Q: How does a binder grip a site where greasy side chains lie among charged ones, most of them acidic? It has to cover the former without leaving the latter short of partners. The target is a DUF2442 domain-containing protein from Alphaproteobacteria, possibly a single domain of it, and the binder is a nanobody.

Target: MFESVIKAKHIDGYKIWLTFDDGSAGEIDLTRSLKNRGGVFRPLRNMEYFKKFKIENDTLSWNNGADLAPEFLYEMLKKETKNKTNLTKHA

Starting nanobody: QVQLQESGGGLVQAGGSLRLSCAASAATISTYTVGWYRQAPGKERAAAAAAYPSGVTRAADSVKGRFTISRDNAKNTVYLQMNSLKPEDTAVYYCAARDPFYSIFDYWGQGTQVTVSS

Structure prediction before any mutation:
Amino acid sequence: MFESVIKAKHIDGYKIWLTFDDGSAGEIDLTRSLKNRGGVFRPLRNMEYFKKFKIENDTLSWNNGADLAPEFLYEMLKKETKNKTNLTKHA
Amino acid sequence: QVQLQESGGGLVQAGGSLRLSCAASAATISTYTVGWYRQAPGKERAAAAAAYPSGVTRAADSVKGRFTISRDNAKNTVYLQMNSLKPEDTAVYYCAARDPFYSIFDYWGQGTQVTVSS
């Protein structure tokens, strides 16, 4: 589509550092995204399985076929970056 | 399963306007990413515009400022308003939808022909 993930690195828990092809990069937290998700997403509640993500088809993917739409990840990144900028601007 | 039906295609003179509709049935698409793709003769299918569940919209550089995608959740329908049409906009236009928890577009319409004459 329009957004493409090119790099991903595990930080802690369900937090991942993402880099997109437009140069946008930052931390996202997938805790709420995975809550109450079943099917191919259920194994992602196991941290060892969650950590075995890869970049496939321009987005986060796991070997069991679970993946996340890149526009969803991009919007989460932008929201998280804006929130941190607002909080740290007045520190 | 979501079913998508495009309408509004046809023949139009350059500089004219068309409005494409993508009506969804069998499931609500308000939480889906909906995209308009187009395929010109001899070319690969390419994204023209997208509407995200958040309300954010995207458009390809080649149509930016001329095409506007919009969503009417009450009618379970997505529109593509195409203004200032050019002969190079001639293509089959497809509506597609995906759940944001999946990277693959699972639902596609049959396509509608848009032909722009000079």

A: Every structure and outcome here is predicted, and none is measured. Numbering runs sequentially along each chain, without an antibody scheme. In the starting design, our current lead, CDR2 meets the target's N-terminus and its helix bearing E71 and E75, while CDR3 reaches the target's F41, L68 and F72.

Q: What happens with A50V in CDR2?

A: A50 rests against the target's M1 and F2. With valine the modelled interaction gets far weaker, and no reliable pose emerges. There is probably too little room for a branched side chain.

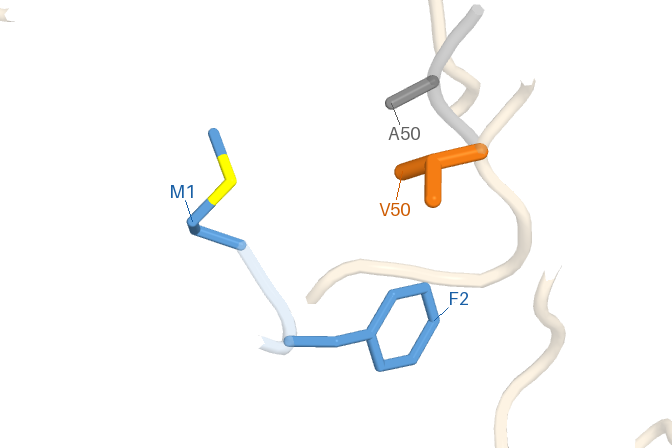
A50V beside target M1 and F2, with the old side chain gray, the new one orange and target residues blue. Here and below, any dashes link polar atoms that lie close in one sampled model; the text counts only contacts that most of the models share.

Q: And R58Q, also in CDR2?

A: R58 lies against target F2 and forms a salt bridge with E3. This candidate has a much weaker modelled interaction and cannot be placed with confidence. Losing the positive charge is a plausible cause.

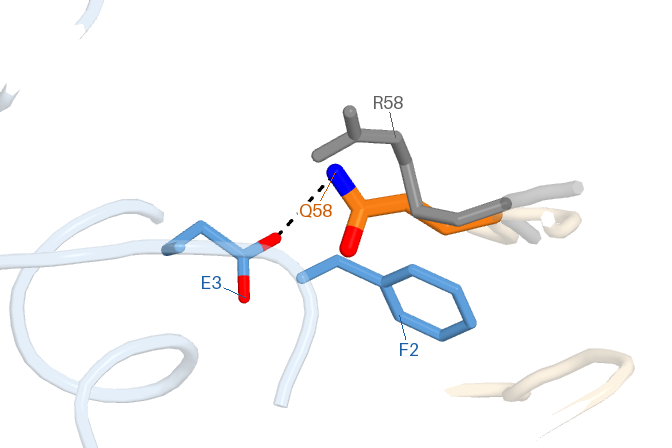
R58Q with target F2 and E3.

Q: What about a hydrophobic residue there, R58I?

A: The same contacts with target F2 and E3 are at stake, and again the modelled interaction weakens sharply. The pose is uncertain, but a greasy side chain seems no substitute for the salt bridge.

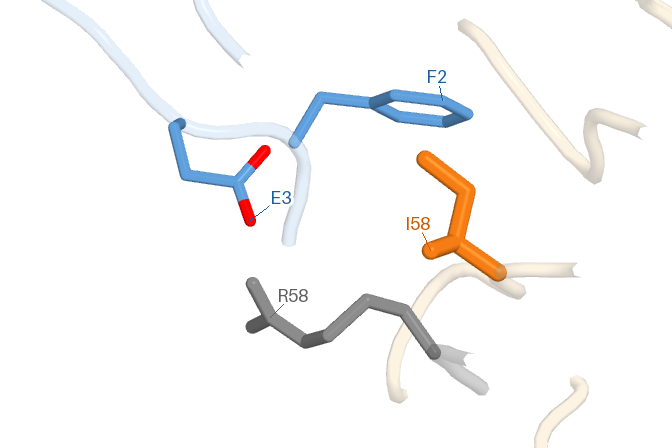
R58I with target F2 and E3.

Q: In CDR3, what does F101D do?

A: F101 nestles among the target's S33, R37, F41, L68 and F72. Aspartate makes the modelled interaction far weaker, with no dependable pose. Burying a charge in this largely hydrophobic pocket is probably costly.

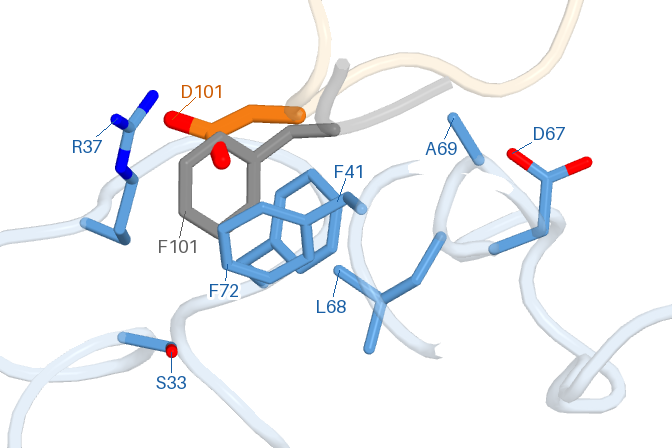
F101D laid onto the lead's pose, near target F41, L68 and F72.

Q: And F101Y?

A: This adds only a hydroxyl to the ring in that pocket. The modelled interaction gets much weaker, and the placement becomes unclear. The hydroxyl may lack space or a hydrogen-bond partner.

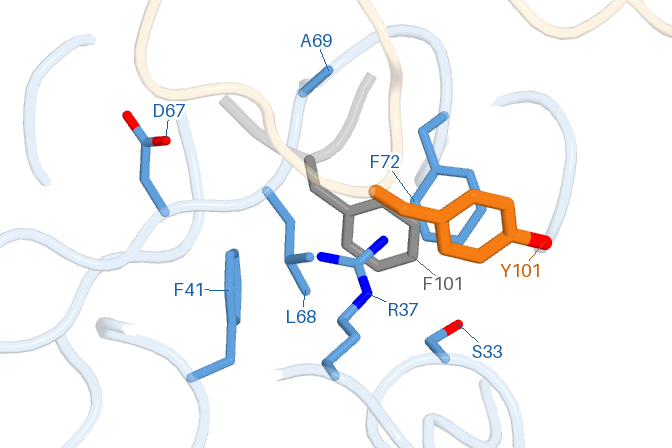
F101Y near target F41, L68 and F72.

Q: What of the reverse replacement in CDR2, Y52F?

A: Y52 touches target E3, E71 and E75, and hydrogen-bonds to E3. Without its hydroxyl, the modelled interaction is far weaker. No trustworthy pose remains, which suggests that the hydrogen bond helps seat the ring among these acids.

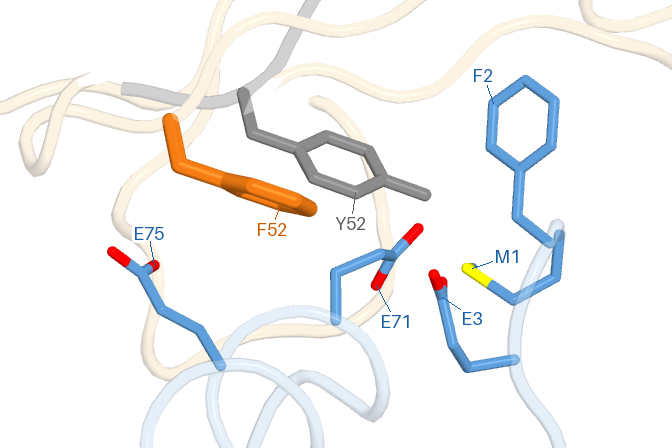
Y52F with target E3, E71 and E75.

Q: How does F101N fare?

A: It removes the ring lying against target F41, L68 and F72. The modelled interaction weakens greatly, leaving the pose unresolved. A small polar amide seems ill suited to this pocket even without a charge.

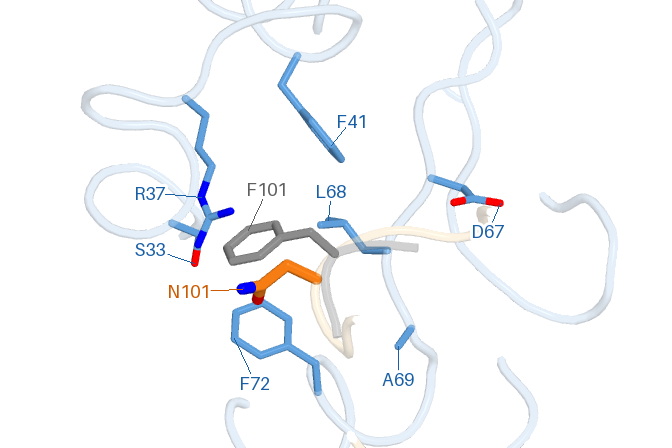
F101N laid onto the lead's pose, near target F41, L68 and F72.

Q: And F105L, further along CDR3?

A: F105 leans on the target's M1. The modelled interaction gets weaker. L105 finds no lasting contact, perhaps for lack of reach. The binder's Y102 picks up target V40, A66 and a hydrogen bond to the G65 backbone, apparently without making up the loss.

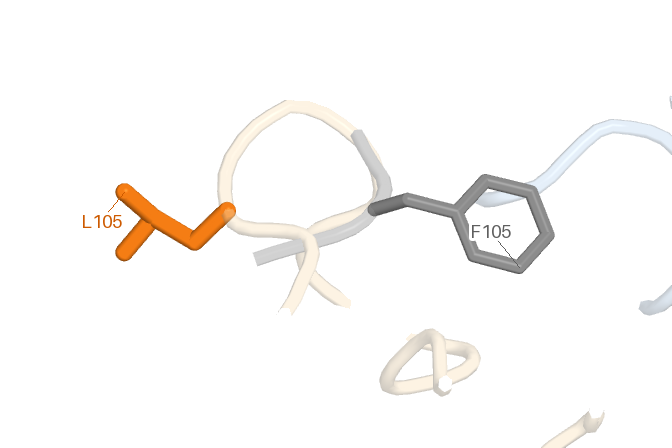
F105L, with the old binder laid onto the new pose and no target residue near enough to draw.

Q: What does F101T give?

A: Threonine takes the place of the ring among target F41, L68 and F72. The result is a much weaker modelled interaction and no settled pose. Its short branch probably cannot span the pocket.

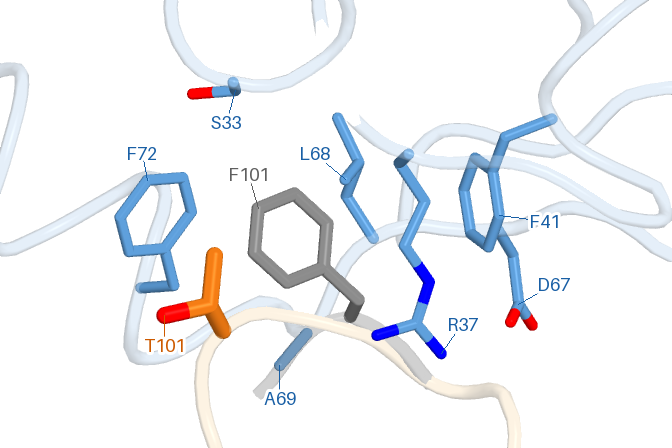
F101T near target F41, L68 and F72.

Q: And F101G?

A: That removes the pocket-filling side chain altogether. The modelled interaction becomes far weaker, with no convincing placement. An empty pocket and a floppier loop could both contribute.

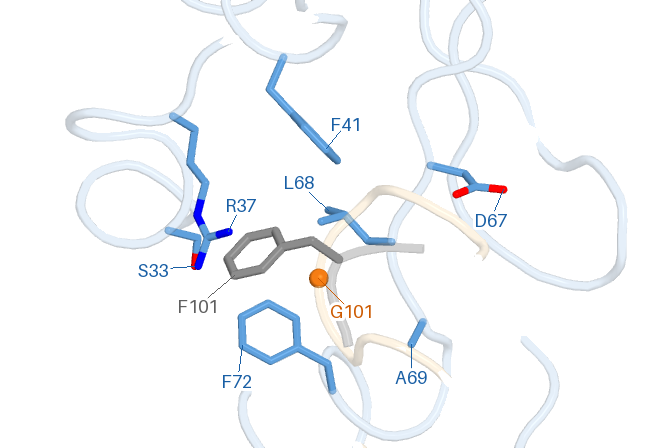
F101G laid onto the lead's pose, near target F41, L68 and F72.

Q: What about its neighbour, P100S?

A: P100 touches target F72 and makes a backbone-to-backbone hydrogen bond with A69. Serine leaves the modelled interaction much weaker and the pose in doubt. Proline's rigidity may help aim the binder's F101.

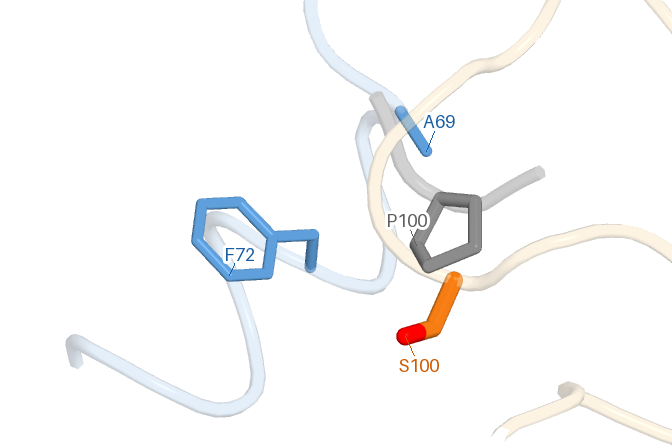
P100S with target A69 and F72.

Q: What follows from R98K, in the same loop?

A: R98 forms a salt bridge with target E71. The modelled interaction gets stronger, and this candidate becomes the current lead. K98 keeps the bridge, and the binder's D99 gains one to target R37. Meanwhile binder T33 loses its hydrogen bond to target E71, and binder Y52 its contact with target E75. The slimmer lysine may let CDR3 settle differently.

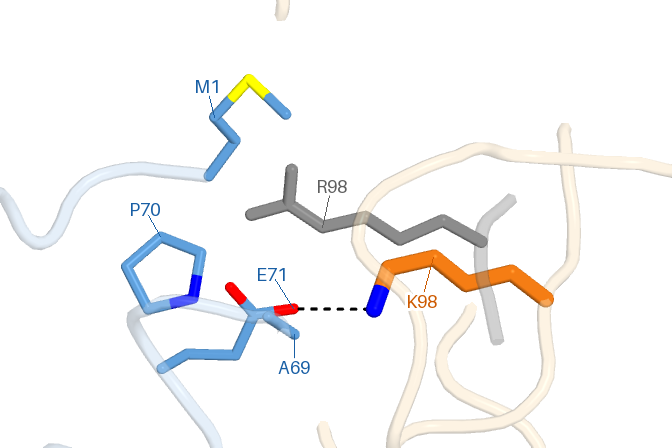
R98K with target M1, A69, P70 and E71.

Q: With K98 in place, what does F101N do?

A: F101 occupies the same pocket, and here its backbone hydrogen-bonds to that of target A69. Once more the modelled interaction is far weaker, with no reliable pose. The added salt bridge apparently cannot compensate for the missing ring.

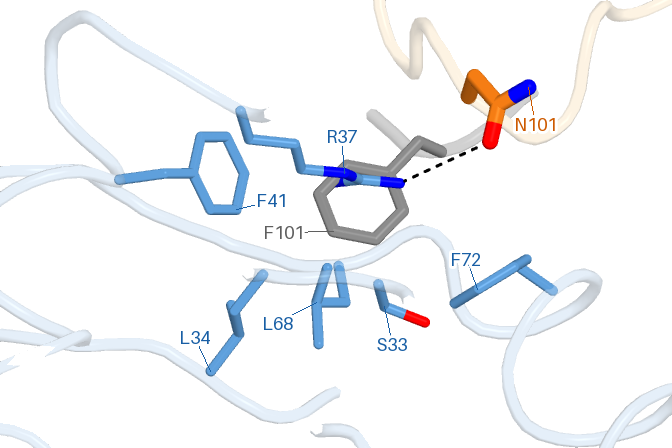
F101N near target L34, F41, L68 and F72.

Q: And S103T in CDR3?

A: S103 hydrogen-bonds to target D67. Threonine strengthens the modelled interaction and joins K98 in the current lead. It keeps that bond and also presses against the target loop at D67, L68 and A69, probably thanks to its extra methyl. Elsewhere, binder Y52 regains target E75, binder F101 reaches target L34, and binder Y102 hydrogen-bonds to target R37, while framework A47 leaves target F2.

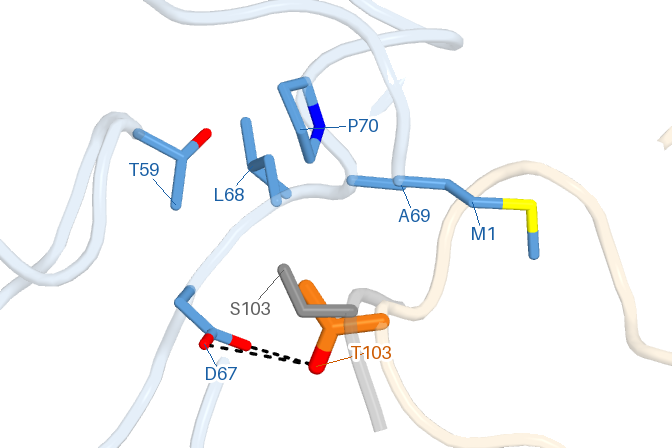
S103T with target D67, L68 and A69.

Q: How does F101G behave in this lead?

A: The ring it removes now touches target S33, L34, R37, F41, L68 and F72. The modelled interaction weakens drastically, and the binder has no clear placement. Glycine could still offer the backbone bond to target A69, so the side chain is probably what matters.

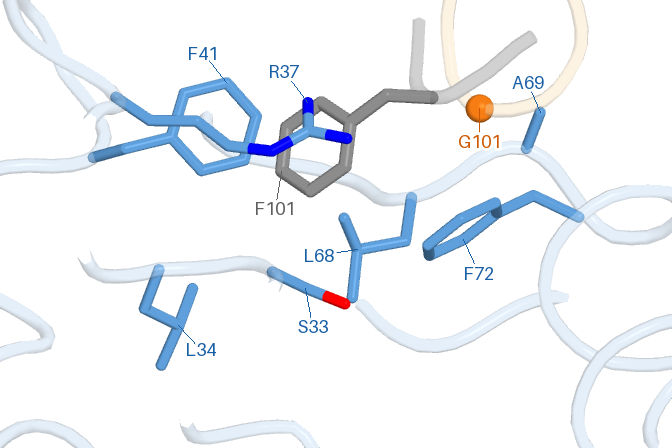
F101G near target L34, F41, L68 and F72.

Q: Back in CDR2, what about Y52L?

A: Y52 hydrogen-bonds to target E3 and lies against E3, E71 and E75. With leucine the modelled interaction is weaker. L52 keeps E71 and E75 but loses E3, which, as with Y52F, points to the hydroxyl. Nearby, binder A47 takes over from A50 against target F2, and binder R58 adds packing against target E3.

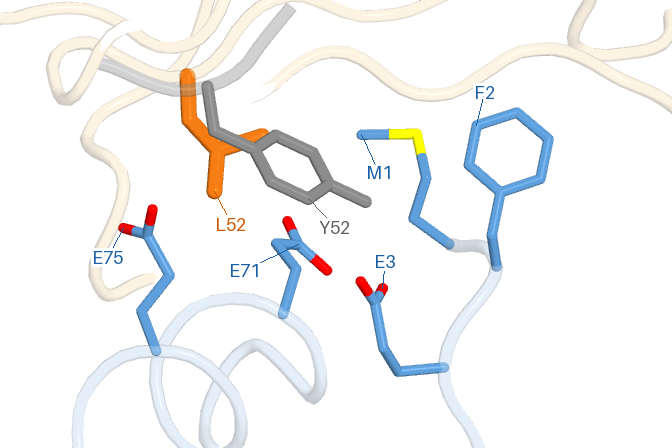
Y52L with target E3, E71 and E75.

Q: And Y102F in CDR3?

A: Y102 rests on target F41 and hydrogen-bonds to R37. The modelled interaction is essentially unchanged, so the current lead stays. F102 keeps the F41 contact without the bond, and binder A47 returns to target F2. This hydroxyl seems dispensable.

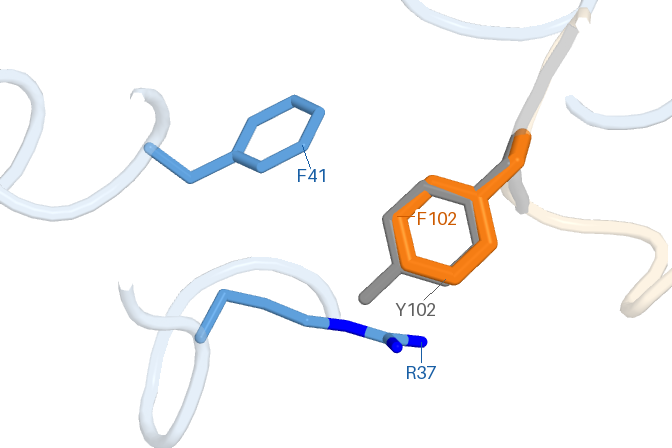
Y102F with target R37 and F41.

Q: What about Y102L?

A: It replaces the same tyrosine beside target F41 and R37. A stronger modelled interaction makes this candidate the current lead. L102 touches only F41, while binder A47 and V56 gain contact with target F2 and E75 respectively. A smaller hydrophobe may let the nanobody seat better, though the contacts don't clearly explain its advantage over phenylalanine.

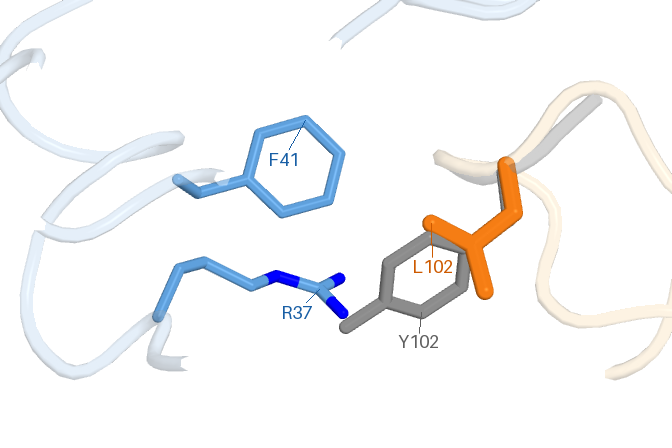
Y102L with target R37 and F41.

Q: And R58Q on this lead?

A: R58 still lies against target F2 and pairs with E3. The modelled interaction gets far weaker. Q58 keeps the F2 contact and hydrogen-bonds to E3, while binder Y52 stops packing against that glutamate. A neutral hydrogen bond appears to be a poor exchange for the salt bridge.

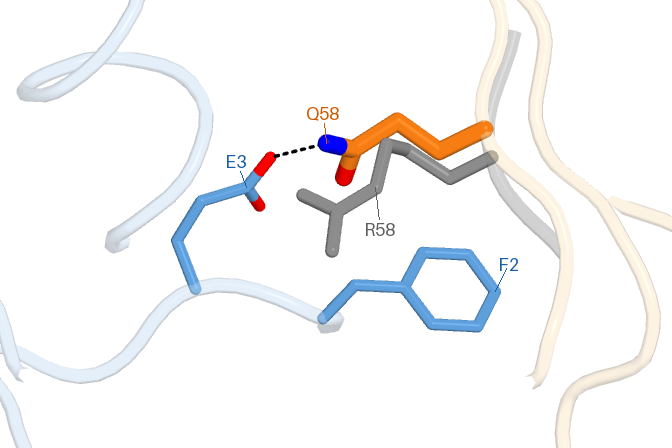
R58Q beside target F2 and E3.

Q: Which design comes out best overall?

A: The one carrying R98K, Y102L and S103T, which has a confidently predicted interface and a far stronger modelled interaction than the start.

Its sequence: QVQLQESGGGLVQAGGSLRLSCAASAATISTYTVGWYRQAPGKERAAAAAAYPSGVTRAADSVKGRFTISRDNAKNTVYLQMNSLKPEDTAVYYCAAKDPFLTIFDYWGQGTQVTVSS

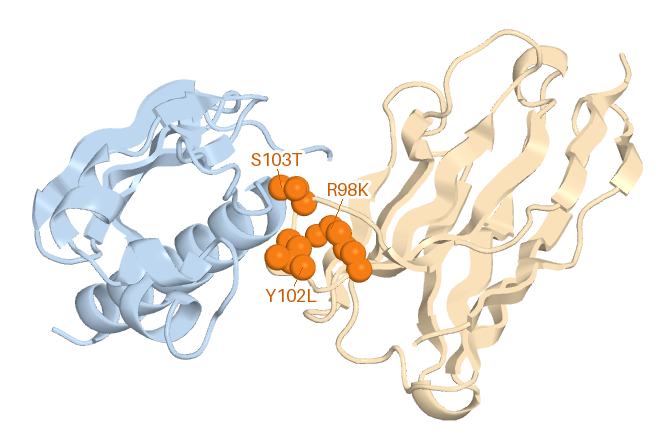
The final complex, with the target pale blue, the binder pale orange and the side chains from R98K, Y102L and S103T as orange spheres.

Q: So what does this target want from a binder?

A: The predictions favor phenylalanine at binder position 101, in the pocket around target F41, L68 and F72. Beside it they prefer leucine at 102 against target F41, and threonine at 103, which both hydrogen-bonds and packs at target D67. They also favor partners for the surrounding charges: binder R58 and the Y52 hydroxyl for target E3, binder K98 for target E71, and binder D99 for target R37. Near the target's M1, they favor a small alanine at 50 and phenylalanine at 105.

They argue against smaller or more polar residues at 101, even tyrosine, and against a neutral residue at 58, losing the hydroxyl at 52, or extra bulk at 50. Proline at 100 also looks worth keeping, perhaps for loop shape, since it is not among the final design's direct contacts.